# Tuning a minibinder against a single-stranded DNA-binding protein

The starting design is a helical minibinder of 88 residues that lies across the strands of its target, a single-stranded DNA-binding protein from Bradyrhizobium.

Target: MSIEAAFFGTLGRDAECKTSGAGKNYLRLNVRVGDGKDQQWITVAVFDDDALARADKMTKGARVYTEGRLSVSEWTGTDGAKRLGLSVMASHCRLAHIGRLKRDLDALAGRSF

Starting design: SKREEEGIRLLDKAGREILESVKGLSLKEKADAYNAFLNFLSRIVSIYFPGREEEIYEELMEIMHSSPEYSEIFDVKLDLEIENIFGQ

Backbone model:
């Protein structure tokens, strides 16, 4: 049994195109969900062909929507606190519409005023 | 403060050293080394930044996840899983 996750987030750096040992192409993303003390980093590998075709648009600061299988790892610090690493093997990832909406609103503001 | 300045110095030194020390290691060896490094960071934050631990840890996470060099720390376990599935 696996946990499926879906989330919006922001890329912490440009997407990296990678190839597995058997020649499978995928994207590596570092996605921040939330901000400040509520933020969570998720490491993502994307196997979606449409996302691979748009890799040059997946740059630092881009907003993305991701769906996939969540994996959780943990380690214990010297203070005894458990810390979690989150990763997702994504079957779907796309650029989010938030920037498009802002662009549409900016265009409207520029026309009449 | 002098305590926080020493903490920053130790973090910077450890960061440069971990990047150099993992060169040439297998993915499994890197995962072990990166786990030890993260434990060390946690200890430094708790000793040298009392009362600011969450703030400093969040800043370190942002720096490392945003860095092409340091982001491997978080990638390596996923990379192992991908090679298990697709690298055979």
């Amino acid at each position: 049994m696996s946990i499926e996750a879906a989330f919006f987030g922001t890329l912490g750096r440009d997407a990296e195109c990678k190839t597995s040992g058997a020649g499978k192409n995928y994207l590596r993303l570092n996605v921040r969900v939330g901000d400040g003390k509520d933020q969570q980093w998720i490491t993502v590998a994307v196997f979606d062909d449409d996302a691979l075709a748009r890799a040059d648009k997946m740059t630092k600061g881009a907003r993305v929507y991701t769906e996939g299988r969540l994996s959780v790892s943990e380690w214990t610090g010297t203070d005894g606190a458990k810390r979690l690493g989150l990763s997702v093997m994504a079957s779907h990832c796309r650029l989010a519409h938030i920037g498009r909406l802002k662009r549409d609103l900016d265009a409207l503001a520029g026309r009449s005023f | 403060s002098k305590r926080e300045e020493e903490g920053i110095r130790l973090l910077d030194k450890a960061g440069r050293e971990i990047l150099e020390s993992v060169k040439g290691l297998s993915l499994k060896e890197k995962a072990d080394a990166y786990n030890a490094f993260l434990n060390f960071l946690s200890r430094i934050v708790s000793i040298y930044f009392p009362g600011r631990e969450e703030e400093i840890y969040e800043e370190l996470m942002e720096i490392m996840h945003s860095s092409p060099e340091y982001s491997e720390i978080f990638d390596v376990k996923l990379d192992l899983e991908i090679e298990n599935i697709f690298g055979q």

The binder's fourth helix supplies most of the interface. Its Leu78, Ile82 and Phe86 cover a target surface that includes Tyr26, Ala45, Phe47 and Met89, while its Asp75 and Asp79 pair with target arginines. The third helix rests against target Trp41, and the second against target Trp75.

Every structure, and every verdict on whether binding rises, falls or holds, comes from computation rather than experiment. Each design is made from the best one so far, called the template, and compared with it. Mutations are always in the binder.

## Design 1

If E62K, L78Y and D79S were made, would predicted binding suffer?

Yes, it would. In the template, Glu62 and Asp79 form salt bridges with target Arg32 and Arg28, and Leu78 fits against the strands. The variant cannot be placed reliably, so lost charge pairing and crowding by tyrosine are only possible explanations.

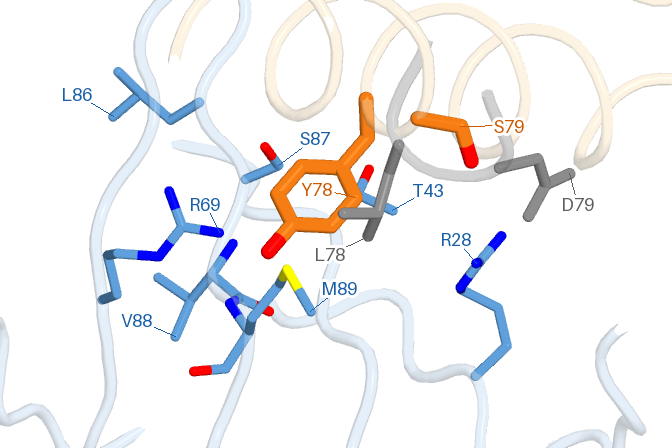
L78Y and D79S laid onto the earlier pose, with old side chains gray, new ones orange, and target residues including Arg28, Thr43 and Met89 blue. The close-ups each come from a single predicted structure, whose polar contacts are dashed; a bond that most other predictions lack is treated as absent in the text.

## Design 2

Is predicted binding lower or higher after H65R?

Lower. His65, on the third helix, lies against target Trp41. The arginine variant has no trustworthy pose, but a compact ring may suit the tryptophan better than a long, charged chain.

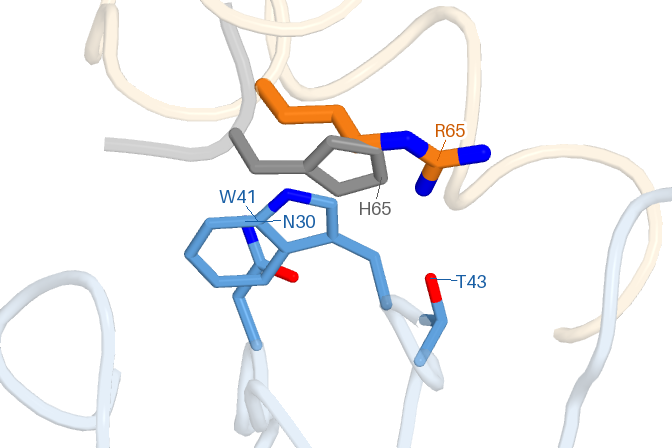
H65R beside target Asn30, Trp41 and Thr43.

## Design 3

Is binding expected to be better after S71H, D75R and E83K, or not?

It is expected to be worse. In the template, Ser71 hydrogen-bonds to target Arg13, Asp75 pairs with target Arg13 and Arg28, and Glu83 bonds to the target backbone at Gly21. The new contacts are uncertain, though adding positive charge near arginines plausibly causes repulsion.

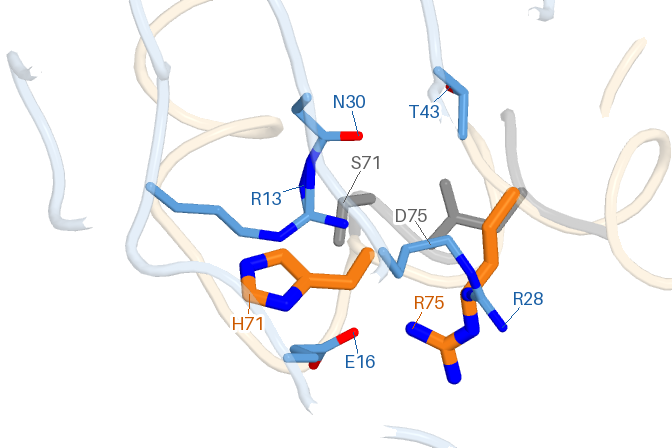
D75R and S71H near target Arg13, Glu16 and Arg28.

## Design 4

If Y57F and D75N were made, would modelled binding suffer?

No, it would actually improve, and this design becomes the template. Phe57 keeps the tyrosine's contact with target Arg83 and adds Trp75. Binder Asn75 gives up the aspartate's salt bridges but stays against target Arg28, touches Thr43 and hydrogen-bonds to Asn30. Binder Ser71 lets go of target Arg13. The new contacts may outweigh the losses, but neither mutation is tested alone.

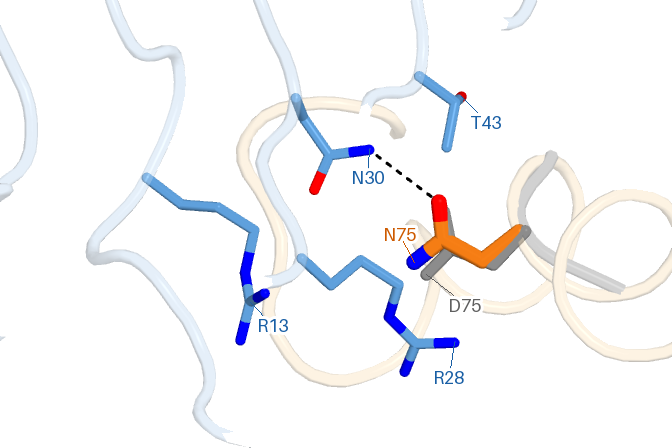
D75N among target Arg13, Arg28, Asn30 and Thr43.

## Design 5

Is computed binding lower or higher after E58K and I82E?

Far lower. Glu58 only grazes target Gly36 and Lys37, whereas Ile82 sits against the rings of target Tyr26 and Phe47. No dependable pose emerges. Burying a carboxylate on that aromatic patch is a likely cost, though the lysine may contribute.

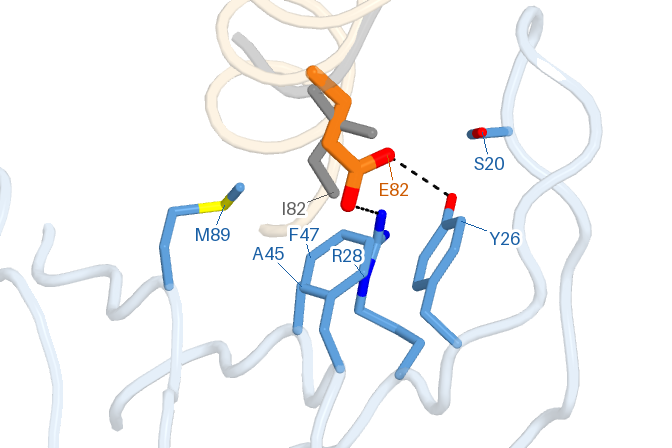
I82E near target Tyr26, Phe47 and Met89.

## Design 6

Is predicted binding better after I82M, or not?

No, it is worse. Methionine keeps the contacts with target Tyr26 and Phe47 and also reaches Ala45 and Met89. Wider contact does not explain a loss; perhaps the long, flexible chain is costly to hold in place.

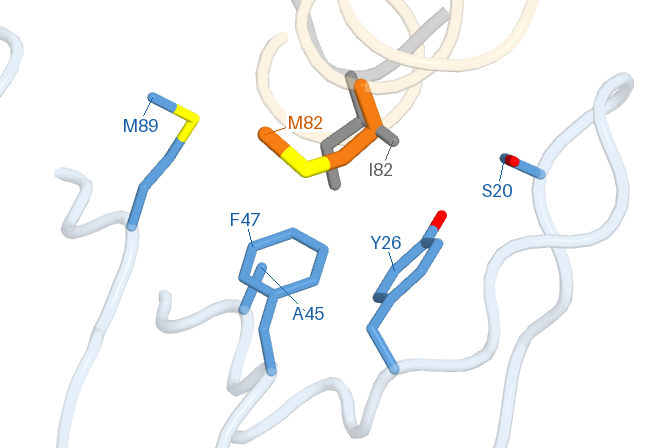
I82M with target Tyr26, Ala45, Phe47 and Met89.

## Design 7

If N39S were made, would predicted binding suffer?

No, it would hold about steady, and the template stays. Asn39, on the second helix, hydrogen-bonds to the backbone of target Thr76, while serine makes no lasting contact. That bond appears to be worth little.

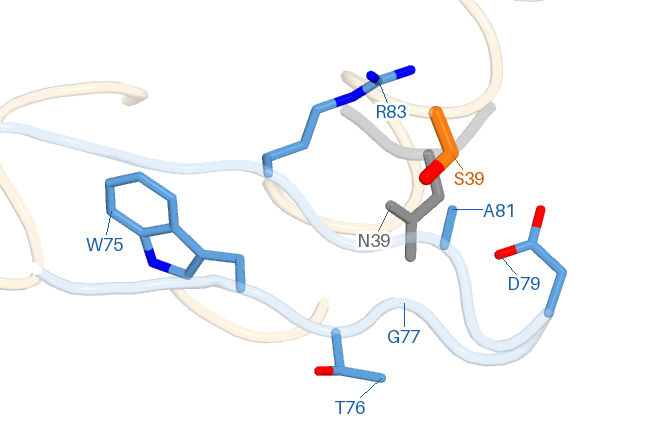
N39S near target Trp75, Thr76 and Gly77.

## Design 8

Is modelled binding lower or higher after I82V?

Higher, and Val82 is carried forward. Valine still meets target Tyr26 and Phe47 and adds Met89. Nearby, binder Leu78 trades target Ser87 for Arg28 and Met89. Since methionine at position 82 also reaches Met89, the advantage probably lies in valine's compactness, which may let the helix settle better.

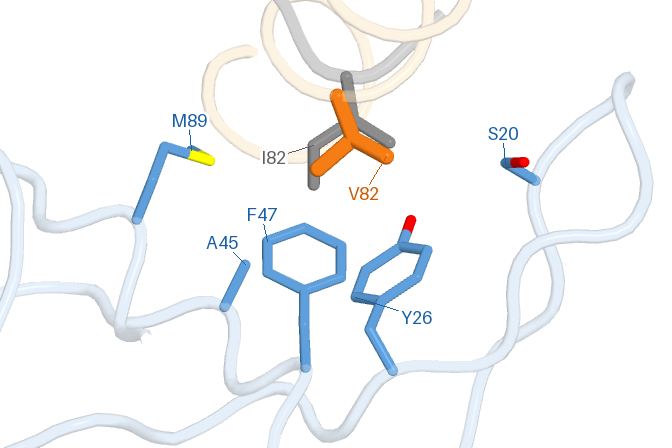
I82V with target Tyr26, Phe47 and Met89.

## Design 9

Is computed binding better after N39T, S66A and L78A, or not?

No, it is much worse, and the binder's placement becomes uncertain. In the template, Asn39 is marginal, Ser66 bonds to the backbone of target Gly12, and Leu78 spans target Arg28, Thr43, Val44, Ala45 and Met89. Trimming that leucine probably hollows out the interface, although the mutations cannot be separated.

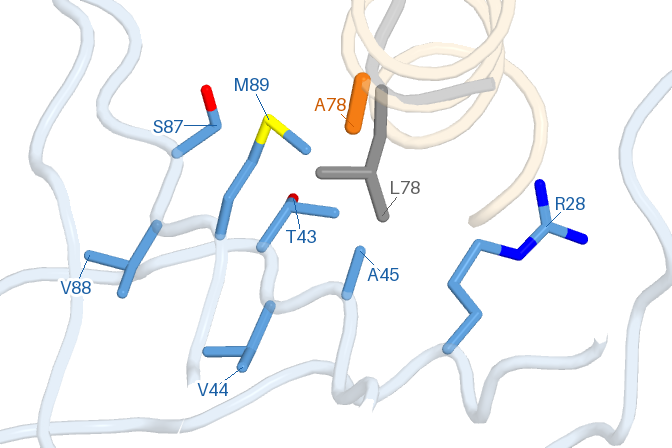
L78A facing target Arg28, Thr43, Val44, Ala45 and Met89.

## Design 10

If L38E and F57Y were made, would binding be expected to suffer?

No, it is predicted to improve, so both enter the template. Glu38 only brushes target Trp75, where leucine rested against it. Position 57 returns to tyrosine, keeping target Arg83 and releasing Trp75. These reduced contacts do not account for the gain.

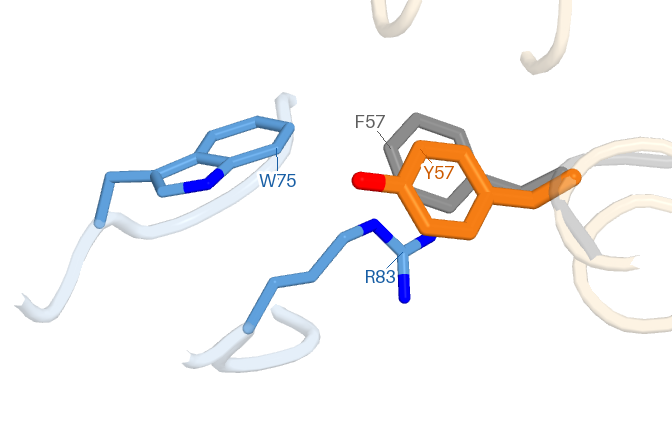
F57Y beside target Trp75 and Arg83.

## Design 11

Is predicted binding lower or higher after P68W, N75Q and D79F?

Much lower. The template's Asn75 bonds to target Asn30, and its Asp79 to target Tyr26 and Arg28, while Pro68 sits in a loop at the margin. No reliable structure results, but phenylalanine cannot make the aspartate's polar bonds, and glutamine may overreach.

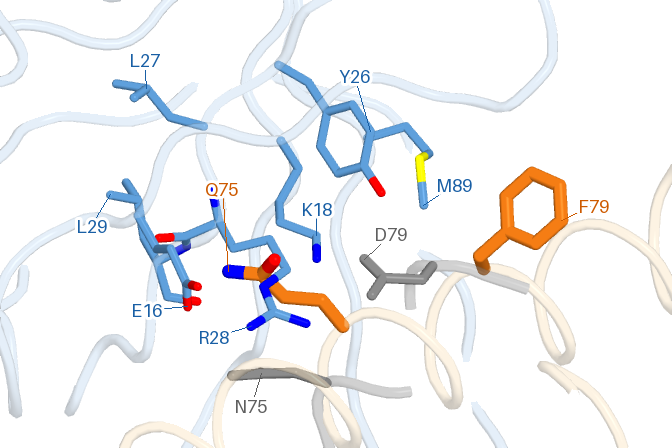
N75Q and D79F laid onto the earlier pose, near target Tyr26 and Arg28.

## Design 12

Is modelled binding better after Y57L, H65L and N75E, or not?

No, it is far worse. The mutations remove the rings resting on target Arg83 and Trp41 and replace the amide bonded to target Asn30 with a longer acid. Any of these could matter, and the pose is too uncertain to say which.

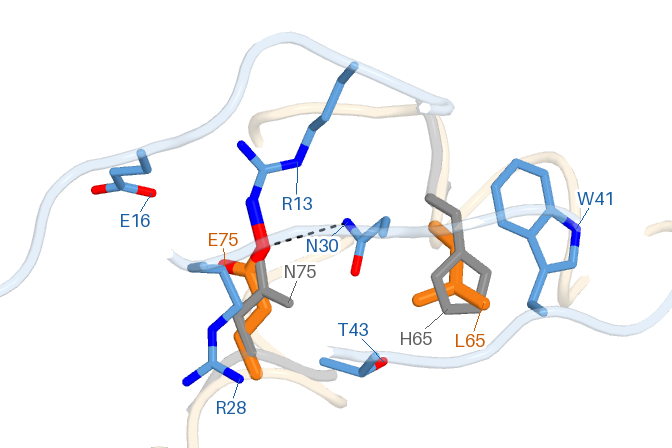
N75E and H65L near target Arg28, Asn30 and Trp41.

## Design 13

If F74M were made, would computed binding suffer?

Yes, badly. Phe74 hardly reaches target Thr43, yet with methionine, which meets target Gly85, the binder shifts. Binder Tyr57 leaves target Arg83, and binder Glu72 loses a salt bridge to target Arg28. The phenylalanine may help hold the helices in their binding arrangement.

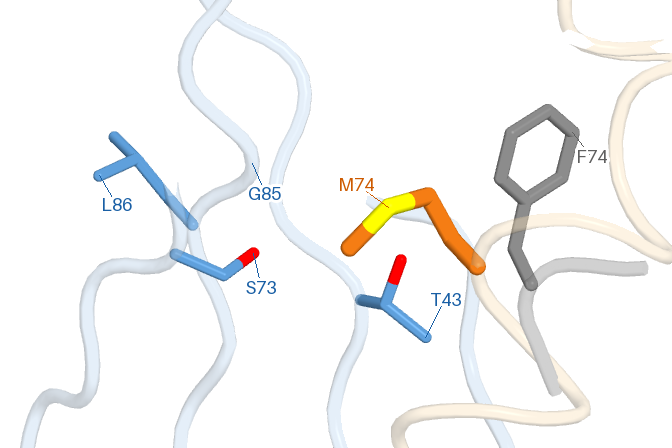
F74M near target Thr43, Gly85 and Leu86.

## Design 14

Is predicted binding lower or higher after S66T?

Neither; it is essentially the same, and serine stays. Threonine exchanges the hydrogen bond to target Gly12 for packing against Gly12 and Trp41, while binder Glu62 gains a bond to target Gln39. The changes seem to cancel.

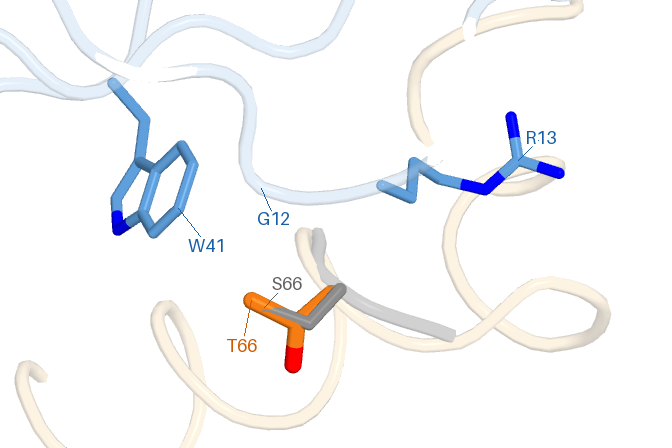
S66T beside target Gly12, Arg13 and Trp41.

## Design 15

Is binding expected to be better after E38I and M61R, or not?

It is expected to be far worse. Ile38 meets target Trp75 more fully than glutamate does, and Arg61, like methionine, only skims the target. However, binder Glu62 and Glu72 lose their salt bridges to target Arg32 and Arg28. The more positive binder may suit this arginine-rich face poorly.

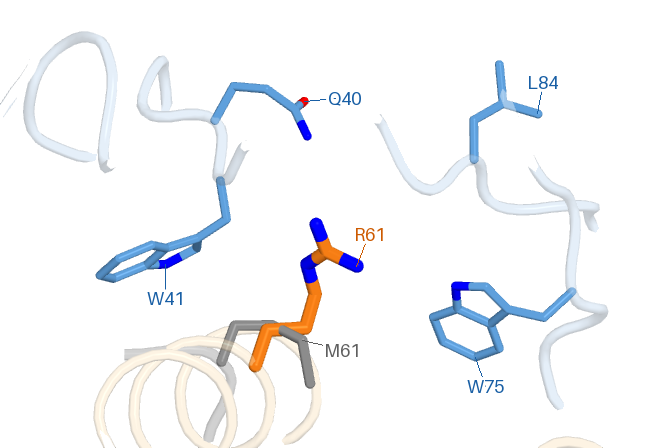
M61R near target Trp41 and Leu84.

## Design 16

If S67Y were made, would modelled binding suffer?

Yes, severely. Either residue at this loop position makes only glancing contact with target Arg13. Elsewhere, binder Tyr57 and Glu72 part from target Arg83 and Arg28, and new contacts form around target Trp75. The bulky ring may act indirectly, by disturbing the loop between the third and fourth helices.

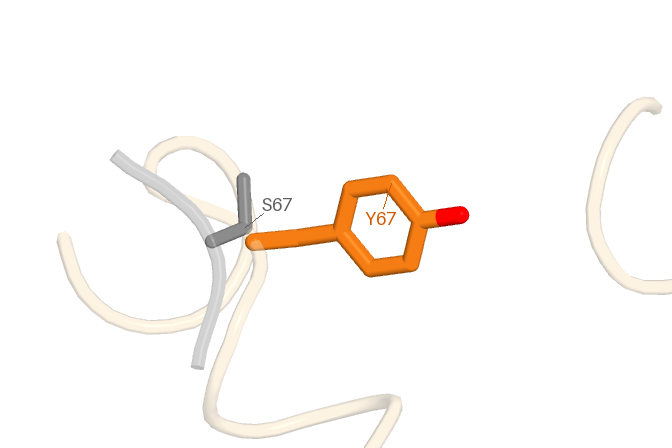
S67Y, with no target residue close enough to draw.

## Design 17

Is computed binding lower or higher after N39Y?

Neither; it is about level, so the template keeps asparagine. Tyrosine skirts target Trp75 through Thr78, where asparagine just grazes Trp75. As with serine, the position seems too peripheral to matter much.

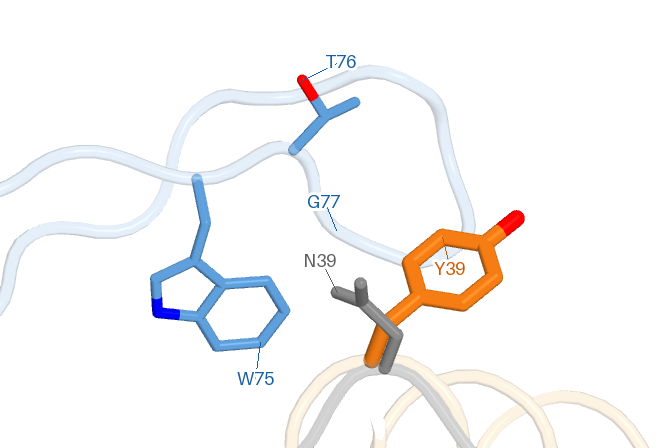
N39Y beside target Trp75, Thr76 and Gly77.

## Design 18

Is predicted binding better after E58N, E62D and I85Y, or not?

Better, yes, and all three join the template. Asn58 lies against target Gln39 and bonds to it through the backbone, where glutamate scarcely made contact. Asp62 swaps the salt bridge with target Arg32 for hydrogen bonds to Gln39 and Trp41. Tyr85 keeps isoleucine's contact with target Met89, though binder Leu78, Glu81 and Val82 lose theirs. Binder Ser42 also bonds to target Arg83. The added hydrogen bonds may explain the gain, but no single mutation can be credited.

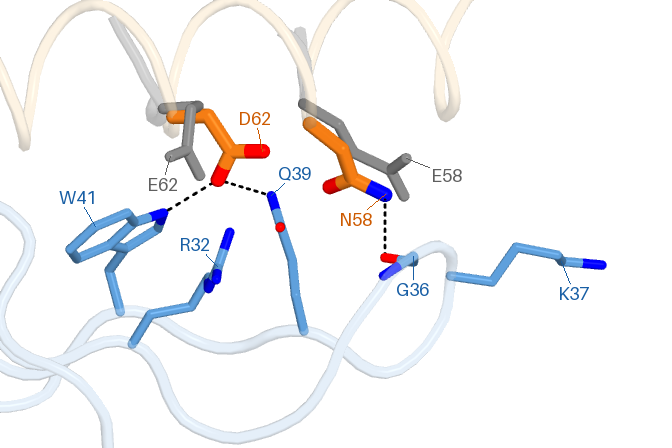
E62D and E58N near target Arg32, Gln39 and Trp41.

## Design 19

If K13E and K77F were made, would predicted binding suffer?

Yes, it would. Neither position holds a steady contact with the target before or after. Binder Ser42 loses its bond to target Arg83 and binder Glu81 regains target Met89, but the cause of the decline is unclear.

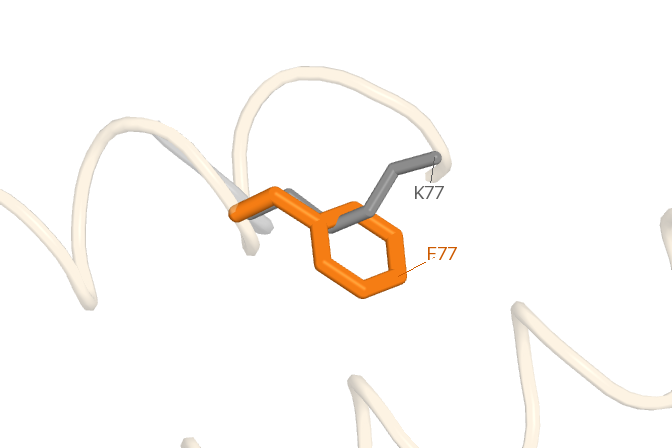
K77F, with no target residue close enough to draw.

## Which design comes out ahead?

Design 18 does, with predicted binding far better than the start's and a confidently modelled interface. It carries L38E, E58N, E62D, D75N, I82V and I85Y.

Final design: SKREEEGIRLLDKAGREILESVKGLSLKEKADAYNAFENFLSRIVSIYFPGREEEIYNELMDIMHSSPEYSEIFNVKLDLEVENYFGQ

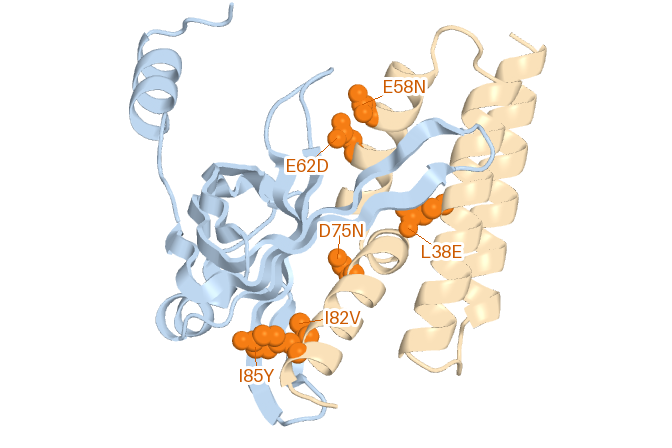
The final complex, with the target pale blue, the binder pale orange and side chains that differ from the start as orange spheres.

## What does this target want from a binder?

The predictions favor a fourth helix with closely fitted nonpolar side chains: Leu78 over target Thr43 to Ala45, Val82 against target Tyr26 and Phe47, and Phe86 alongside. The evidence is clearest at position 82, where valine beats isoleucine and isoleucine beats methionine.

Around this core they favor short polar residues, though these are tested only in combinations. Asn75 bonds to target Asn30, Asp79 to target Tyr26 and Arg28, and Asn58 and Asp62 to target Gln39. Against target Trp41, histidine is preferred to arginine at binder position 65. Position 39 is tolerant, and position 66 accepts serine or threonine.

The predictions argue against adding positive charge opposite this arginine-rich face, since every design that introduces lysine or arginine fares worse. So do the combinations that resize Leu78 or put a charge at position 82. They also favor keeping binder Phe74 and Ser67, which hardly touch the target yet are very costly to replace with methionine and tyrosine, respectively.